Engineer: The target is baculoviral IAP repeat-containing protein 5.1-like from Elasmobranchii, possibly just one domain of it: MVDHYSWLLESKLMYSYENRLATFRNWPFTECCRCTPENMAKAGFLHCPTENEPDVATCFFCLKELESWEPEDEPWLEHQRHSPACAFLALKADVFDLTVEEFFRLEMERLTLYMKKVAAEQVSAYRESVKAARVKVLENLTNPNPKFYAVGRSNLTES

The starting design is a 78-residue minibinder: GEEEEAKIEFLEMMDLWKNVKAQAEAPGGDSEYAKLLLRRMKDVLYDYAEEHGLEHLTDFIENSAEDEREWRADKRAQ

Backbone model:
């Protein structure tokens, strides 16, 4: 089971530019480019590579995931283009210059976005299970002498 | 359909709230930040329920986890 509380506590540390910058290990774009680790971190991104995708970056606040970066991409502009409602991008001042009330409101929005993303993943799984069921129904209707399906497995994650 | 998706979203958000609550109430938990998080999560759940006509499901927020598990079990049996 994912420890959501620990994640929420640990991800709060990512309000720090230095902590975001520290996630950029083996980032492919370090010289002669606009999407340097420094510019990525300034734009709110964390480096979240996979074995096959070394340039996956995720905003710590809105959780928007972007990949397939090009050297001339400007991280702030790309973030704004793909997640224009992100409250981190809307800040007019350094996070550490906010009043306690302003910071609390920002944190509550970050929590709300996290809750919605977790829930949306479950809806996506539900939609895939409905599609799989619909395909199975259509196969039964178009096969007047259907074969037994007892050994088949769905590739969808059960919830 | 859209009604089923709203119920799934609500139940998943409630599971998240319960997960955070259990971990925050464990020995050694940070009570101040946890209280703020749990209060906000409840606000989100109530607002979502009102928006989607799921107000009767908010009884599980005020009731024990046992009552909520019984409701989920009945739903899955259907």
């Amino acid at each position: 089971m994912v420890d959501h509380y620990s994640w929420l506590l640990e991800s709060k540390l990512m309000y720090s530019y230095e902590n975001r910058l520290a996630t950029f290990r083996n980032w492919p774009f370090t010289e002669c480019c606009r999407c340097t680790p420094e510019n990525m971190a300034k734009a709110g991104f964390l480096h979240c590579p996979t074995e096959n995708e070394p340039d996956v970056a995720t905003c710590f606040f809105c959780l928007k995931e972007l990949e397939s970066w090009e050297p001339e991409d400007e991280p702030w502009l790309e973030h704004q283009r793909h997640s224009p409602a992100c409250a981190f991008l809307a800040l007019k001042a350094d996070v550490f210059d906010l009043t306690v009330e302003e910071f609390f409101r920002l944190e509550m929005e970050r929590l709300t976005l996290y809750m919605k993303k977790v829930a949306a993943e479950q809806v996506s799984a539900y939609r895939e299970s409905v599609k799989a069921a619909r395909v199975k129904v259509l196969e039964n209707l178009t096969n007047p002498n259907p074969k037994f399906y007892a050994v088949g497995r769905s590739n969808l994650t059960e919830s | 359909g859209e009604e089923e998706e709203a119920k799934i979203e609500f139940l998943e958000m409630m599971d998240l709230w319960k997960n955070v609550k259990a971990q925050a109430e464990a020995p050694g938990g940070d009570s101040e930040y946890a209280k703020l998080l749990l209060r906000r999560m409840k606000d989100v759940l109530y607002d979502y329920a009102e928006e989607h006509g799921l107000e009767h499901l908010t009884d599980f927020i005020e009731n024990s986890a046992e009552d909520e598990r019984e409701w989920r079990a009945d739903k899955r049996a259907q």

How does it sit?

Analyst: Every structure and outcome here is computed rather than measured. The binder lays two helices against a mostly helical site. Helix 1 runs from binder Glu5, in a salt bridge with target Arg127, to binder Gln23, beside target Asp3 and Tyr5. Helix 2 places binder Leu37, Met41 and Val44 on a largely hydrophobic patch around target Leu111 and Met115.

Engineer: As a first step, would E12N make binding worse or better?

Analyst: Worse, by prediction. Binder Glu12, in helix 1, rests against target Val118, Ala119 and Gln122. The variant cannot be placed reliably, so its contacts are unknown. Asparagine's poor fit in helices is one possible cause. The start remains the working design.

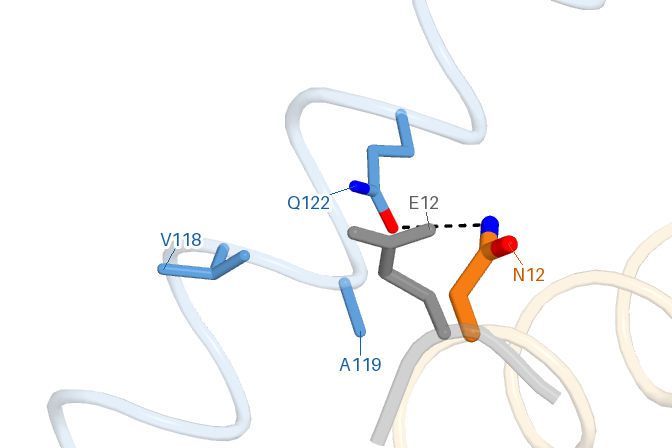
E12N, with the old side chain gray, the new one orange, and target Val118, Ala119 and Gln122 blue. Dashes in these pictures mark polar contacts in a single prediction; the text goes by what most predictions agree on, which may be fewer bonds.

Engineer: After E5F+E12R+Q23E+L37R, does the binder attach better?

Analyst: No, it is predicted to attach far less well, and the set is dropped. No dependable pose emerges. The substitutions remove binder Glu5's charge, reverse the charge at 12, alter Gln23's hydrogen-bonding group, and put arginine where Leu37 meets target Tyr5 and Leu111. Any could hurt, but none is isolated.

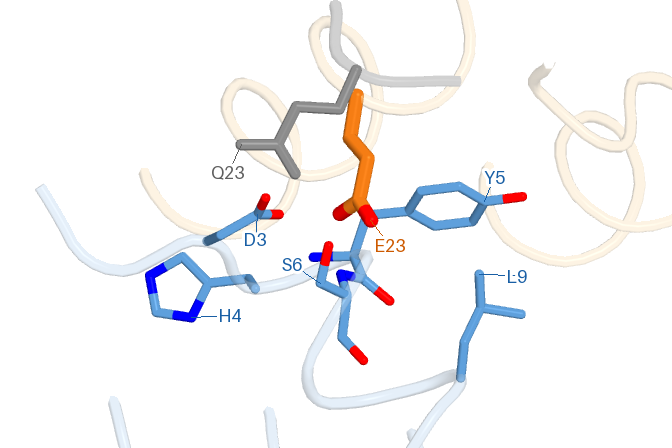
Q23E, laid onto the earlier pose, with target Asp3, His4, Tyr5, Ser6 and Leu9.

Engineer: How does binding shift, if at all, with E5N?

Analyst: Predicted binding shifts downward, so binder Glu5 stays. It lies against target Val123 and Tyr126 and pairs with Arg127. The variant's pose is uncertain, but a short, neutral asparagine cannot form that salt bridge, which may explain the loss.

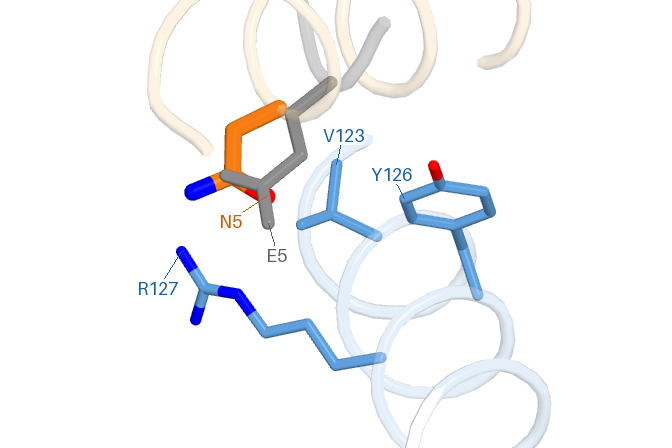
E5N, laid onto the earlier pose, with target Val123, Tyr126 and Arg127.

Engineer: Would E12Q make binding worse or better?

Analyst: Neither, in the prediction. Glutamine touches target Val118, Ala119 and Gln122 just as glutamate does, suggesting the negative charge contributes little. The working design is unchanged.

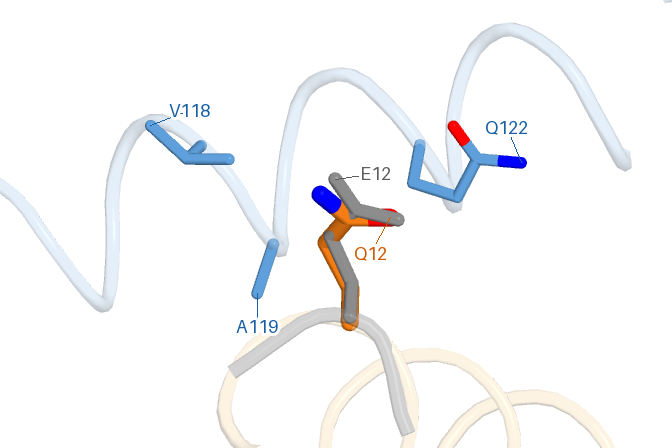
E12Q beside target Val118, Ala119 and Gln122.

Engineer: Does the binder attach better after E12A?

Analyst: Yes, it is predicted to attach far better, and this becomes the working design. Alanine keeps contact with target Ala119 and Gln122 while giving up Val118, so added contact is not the explanation. Nor is shortness alone, given asparagine's result. A small, nonpolar, helix-favoring residue may let the helices sit together more comfortably.

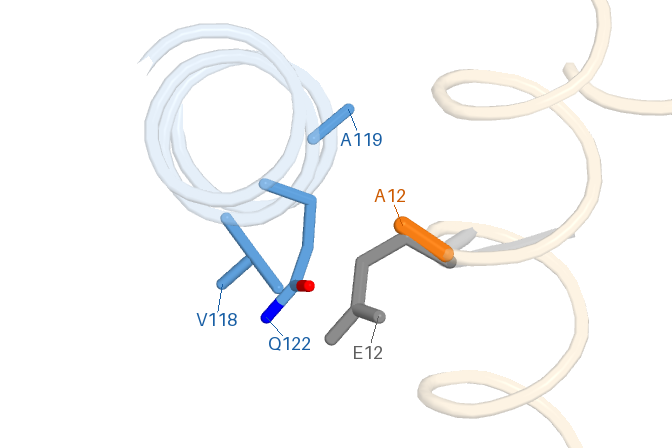
E12A beside target Val118, Ala119 and Gln122.

Engineer: Which way, if any, does Y33F move binding?

Analyst: Downward, as modelled, so it is not kept. Binder Tyr33, in helix 2, touches target Leu9 and Lys12 and hydrogen-bonds to Glu107. Phenylalanine additionally reaches target Tyr5 and Leu8, but lacks the hydroxyl for that bond. Binder Ile8 and Asn19 also lose target Gln122 and His4, respectively. In this pose, the losses apparently outweigh the extra packing.

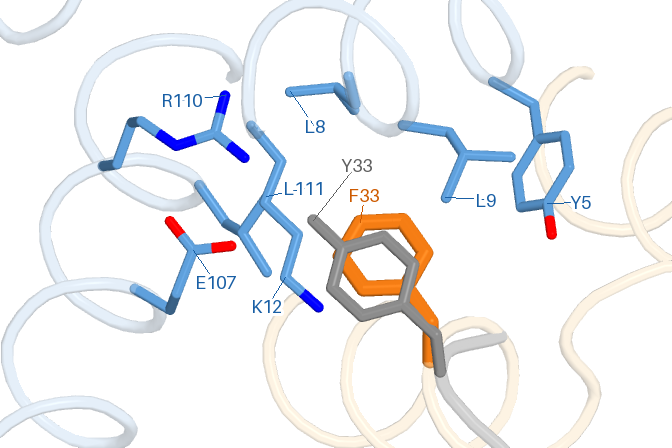
Y33F among target residues including Tyr5, Leu8, Leu9, Lys12 and Glu107.

Engineer: Hypothetically, would V20F weaken binding or strengthen it?

Analyst: Strengthen it, by prediction, and it joins the working design. Binder Val20, in helix 1, touches only target Tyr5, whereas phenylalanine also reaches His4, Leu8 and Leu111. The ring plausibly fills hydrophobic space, offsetting losses that include binder Asp30's backbone hydrogen bond to target Tyr5.

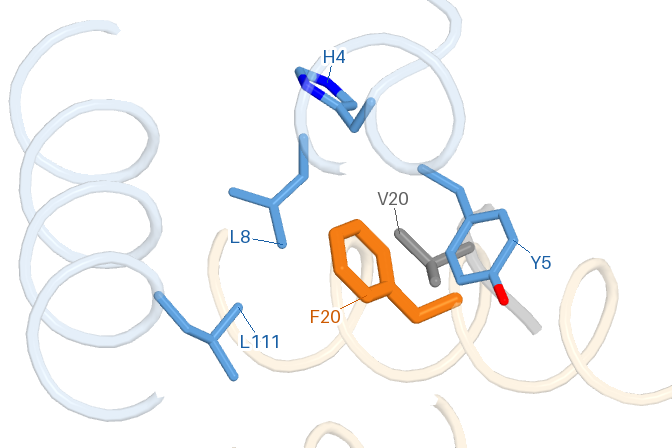
V20F with target His4, Tyr5, Leu8 and Leu111.

Engineer: After F20I, does it attach better than before?

Analyst: No, it is expected to attach less well, so phenylalanine stays. Isoleucine keeps target His4, Tyr5 and Leu8 but misses Leu111. Its shorter reach may be the cost here, even though binder Ala34 and Leu37 gain contact with target Tyr5.

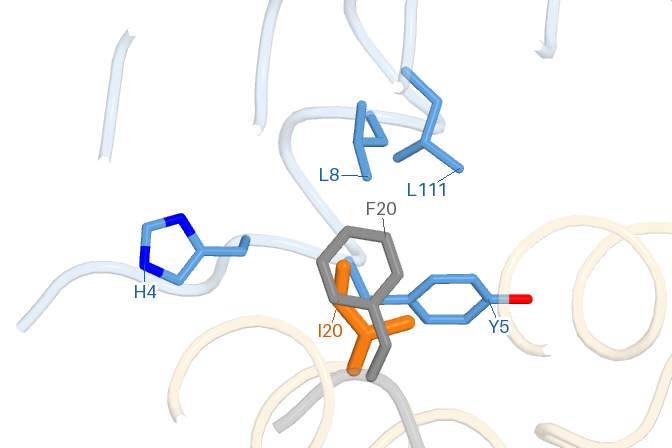
F20I with target His4, Tyr5, Leu8 and Leu111.

Engineer: How does binding shift with I8A+P27R+Y33E+D74R?

Analyst: Upward, in the prediction, and all four substitutions carry forward. Binder Ala8 keeps target Val123 but gives up Gln122 and Tyr126. Binder Arg27 reaches target Tyr5, where proline had no stable contact. Binder Glu33 trades the hydrogen bond to target Glu107 for a salt bridge with Lys12. Position 74, in binder helix 4, makes no lasting contact before or after. The whole pose also moves, so no single substitution can take the credit.

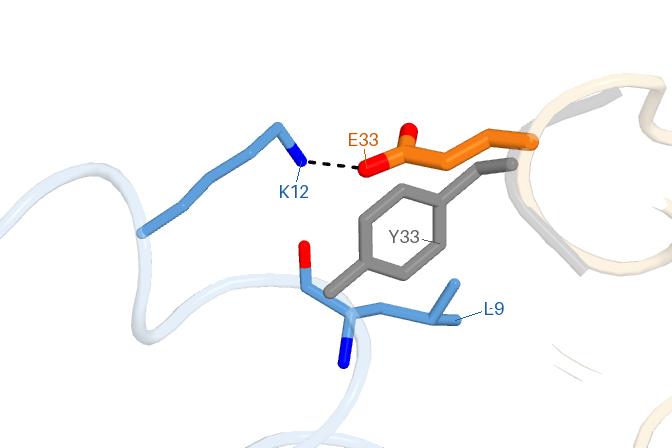
Y33E, with the old binder laid onto the new pose, beside target Leu9 and Lys12.

Engineer: Would D15K make binding worse or better?

Analyst: Neither, as computed, and it is not adopted. Neither side chain at this helix 1 position consistently touches the target, which probably explains why reversing the charge matters so little.

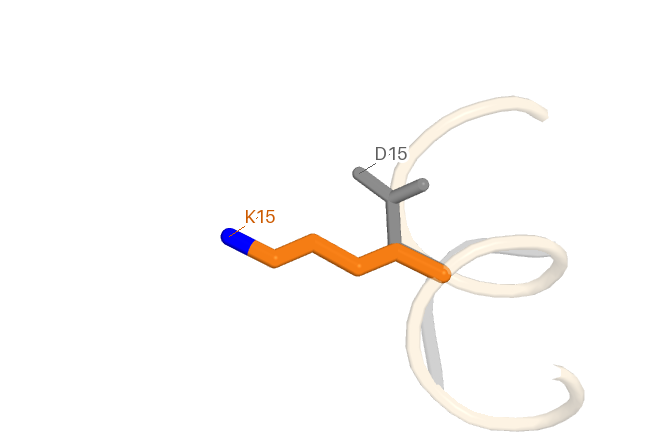
D15K, with no target residue close enough to draw.

Engineer: Does the binder attach better after E33P?

Analyst: No, predicted binding is about as before, so binder Glu33 stays. Proline only grazes target Leu9 and loses the salt bridge to Lys12, suggesting that bridge is dispensable. Proline often disrupts helices, but may be tolerated this near the start of helix 2.

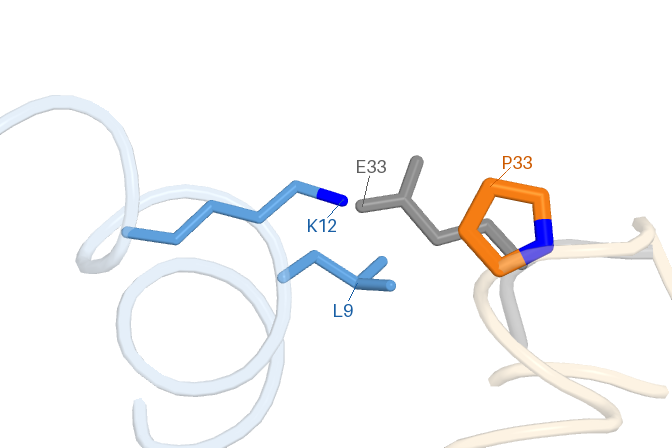
E33P beside target Leu9 and Lys12.

Engineer: What shift, if any, comes with E9Q?

Analyst: Essentially none is predicted, and the working design stands. Binder Glu9, in helix 1, only brushes the target. Glutamine lies against target Ala119 and Ala120 and hydrogen-bonds to the backbone of Lys116 and Ala120. The contacts don't explain why this brings no gain.

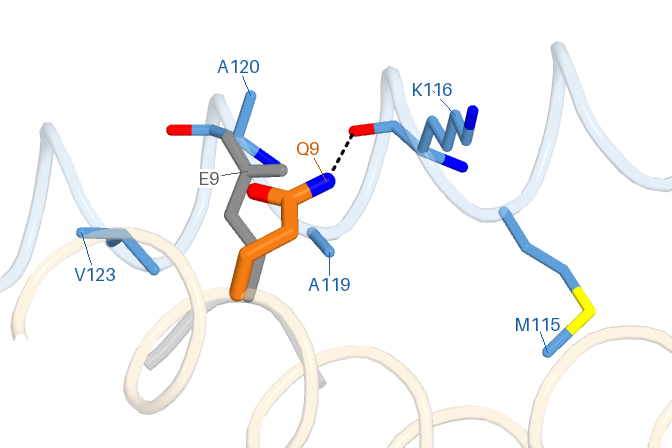
E9Q with target Met115, Lys116, Ala119, Ala120 and Val123.

Engineer: Would A24F hurt binding or help it?

Analyst: Neither, by prediction, so alanine stays. At this spot late in helix 1, both residues merely skim target Tyr5. The ring apparently finds no extra surface to bury.

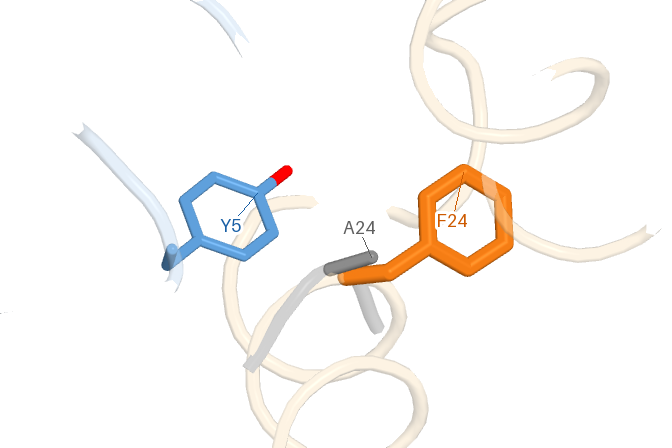
A24F beside target Tyr5.

Engineer: After F20V, does the binder attach better?

Analyst: Yes, it is modelled to attach better, and valine returns to the working design. Binder Phe20 now touches target Tyr5, Leu8 and Leu9, while valine touches His4 and Tyr5. With valine, binder Gln23 gains contact with target Asp3 and hydrogen bonds to the backbone of Val2 and His4, although binder Glu33 loses its salt bridge and Met41 loses target Leu111.

The preference at 20 has reversed, possibly because the pose has moved. The ring no longer reaches target Leu111, and a smaller residue may let binder Gln23 settle against the target's N-terminus.

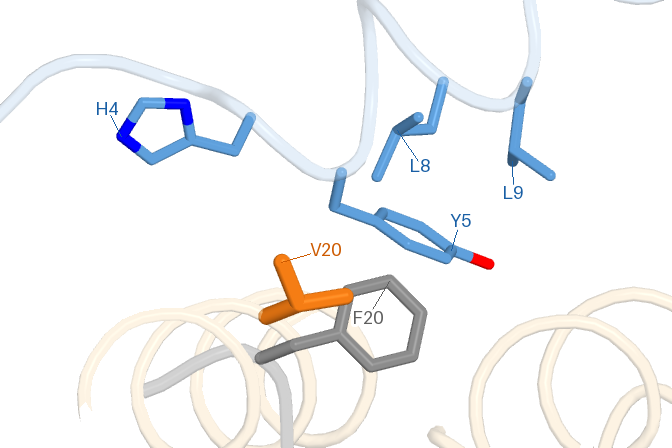
F20V with target His4, Tyr5, Leu8 and Leu9.

Engineer: How does binding shift with A12V+M13I+L16T+R27H?

Analyst: Sharply downward, in the prediction, so the set is dropped. Binder Leu16 touches target His4, Tyr114, Met115 and Val118, while threonine keeps only His4. Binder Val12 adds target Val118 and Gln122, and binder Ile13 exchanges target Lys116 for Ala119. Binder His27 replaces arginine's salt bridge to target Asp3 with a hydrogen bond. Lost hydrophobic packing and three new beta-branched residues in one helix are plausible causes, but this step cannot separate them.

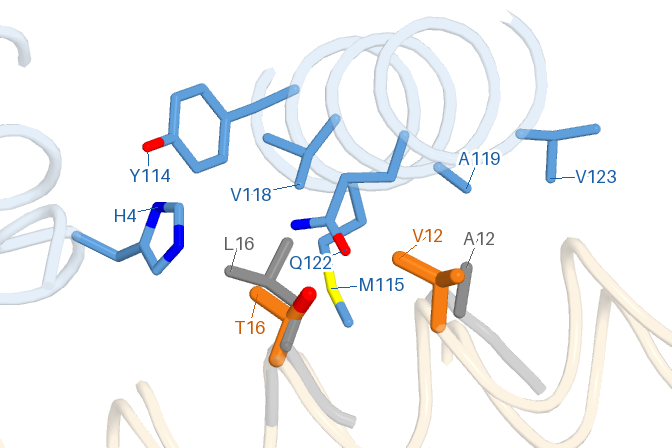
L16T+A12V with target residues including His4, Tyr114, Met115, Val118, Ala119 and Gln122.

Engineer: Would M13Y+Q23R+L45I+R74N make binding worse or better?

Analyst: Worse, as computed, and none is kept. Binder Arg23 gains a salt bridge to target Asp3 but loses glutamine's hydrogen bonds to the backbone of Val2, His4 and Tyr5. Binder Asn74 loses the contact arginine now makes with target Phe104. Binder Tyr13 adds target Ala119, and binder Ile45 keeps target Met115. The lost hydrogen bonds may matter, though their effect is not isolated.

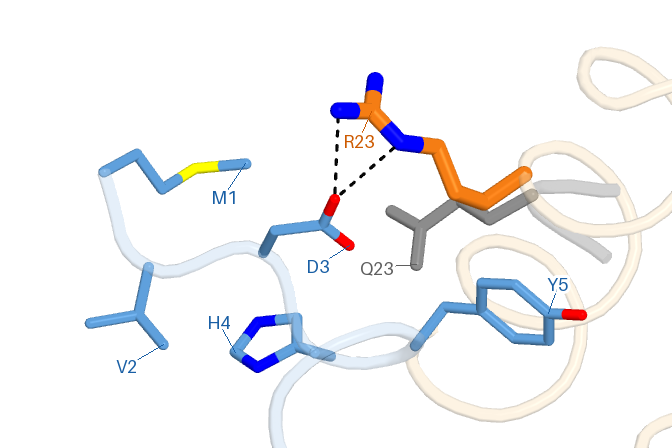
Q23R with target Met1, Val2, Asp3, His4 and Tyr5.

Engineer: Does the binder attach better after V44T?

Analyst: No, it is predicted to attach less well, so valine stays. Binder Val44 sits against target Leu111, Thr112 and Met115. Threonine, similar in shape, hydrogen-bonds to Thr112 but loses Leu111, and other contacts rearrange. The new bond probably does not repay replacing a methyl with a hydroxyl on a hydrophobic patch.

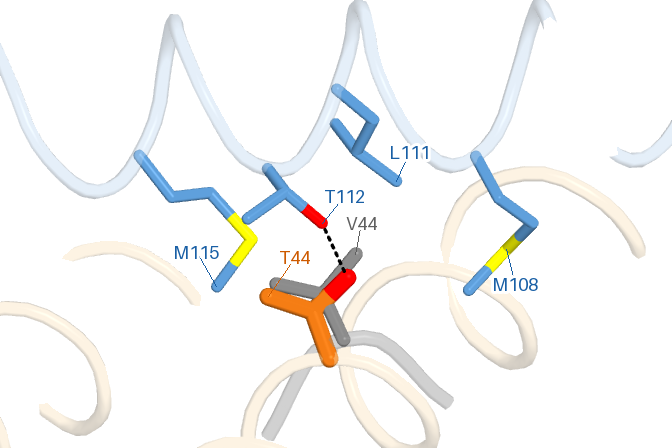
V44T with target Met108, Leu111, Thr112 and Met115.

Engineer: Which design comes out best overall?

Analyst: The one carrying I8A+E12A+P27R+Y33E+D74R. It has a confidently modelled interface and is predicted to bind far better than the start. Its sequence is: GEEEEAKAEFLAMMDLWKNVKAQAEARGGDSEEAKLLLRRMKDVLYDYAEEHGLEHLTDFIENSAEDEREWRARKRAQ

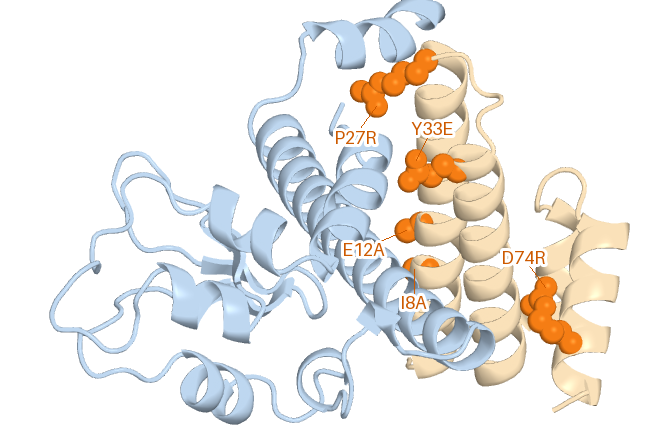
The whole final complex, target pale blue and binder pale orange, with side chains that differ from the start as orange spheres.

Engineer: What does this target want from a binder?

Analyst: The predictions favor a hydrophobic center, with binder Met13, Leu16, Leu37, Met41, Val44 and Leu45 covering the surface around target Leu8, Leu111 and Met115. Of these, only Val44 is tested alone. Alanine at binder 12, facing target Ala119, gives the clearest single gain. Binder 20 suits a hydrophobic residue sized to the pose, here valine.

Polar contacts hold the ends: binder Glu5 pairs with target Arg127, binder Gln23 bonds to the target's N-terminal backbone, and binder Arg27 pairs with target Asp3.

The predictions disfavor asparagine at binder 5 or 12, threonine at 44 and, in the earlier pose, phenylalanine at 33. Combined substitutions also caution, less firmly, against polar residues at 16 or 37 and against replacing Gln23. The changes tried at binder 9, 15 and 24 offer no predicted gain, even where they add contacts.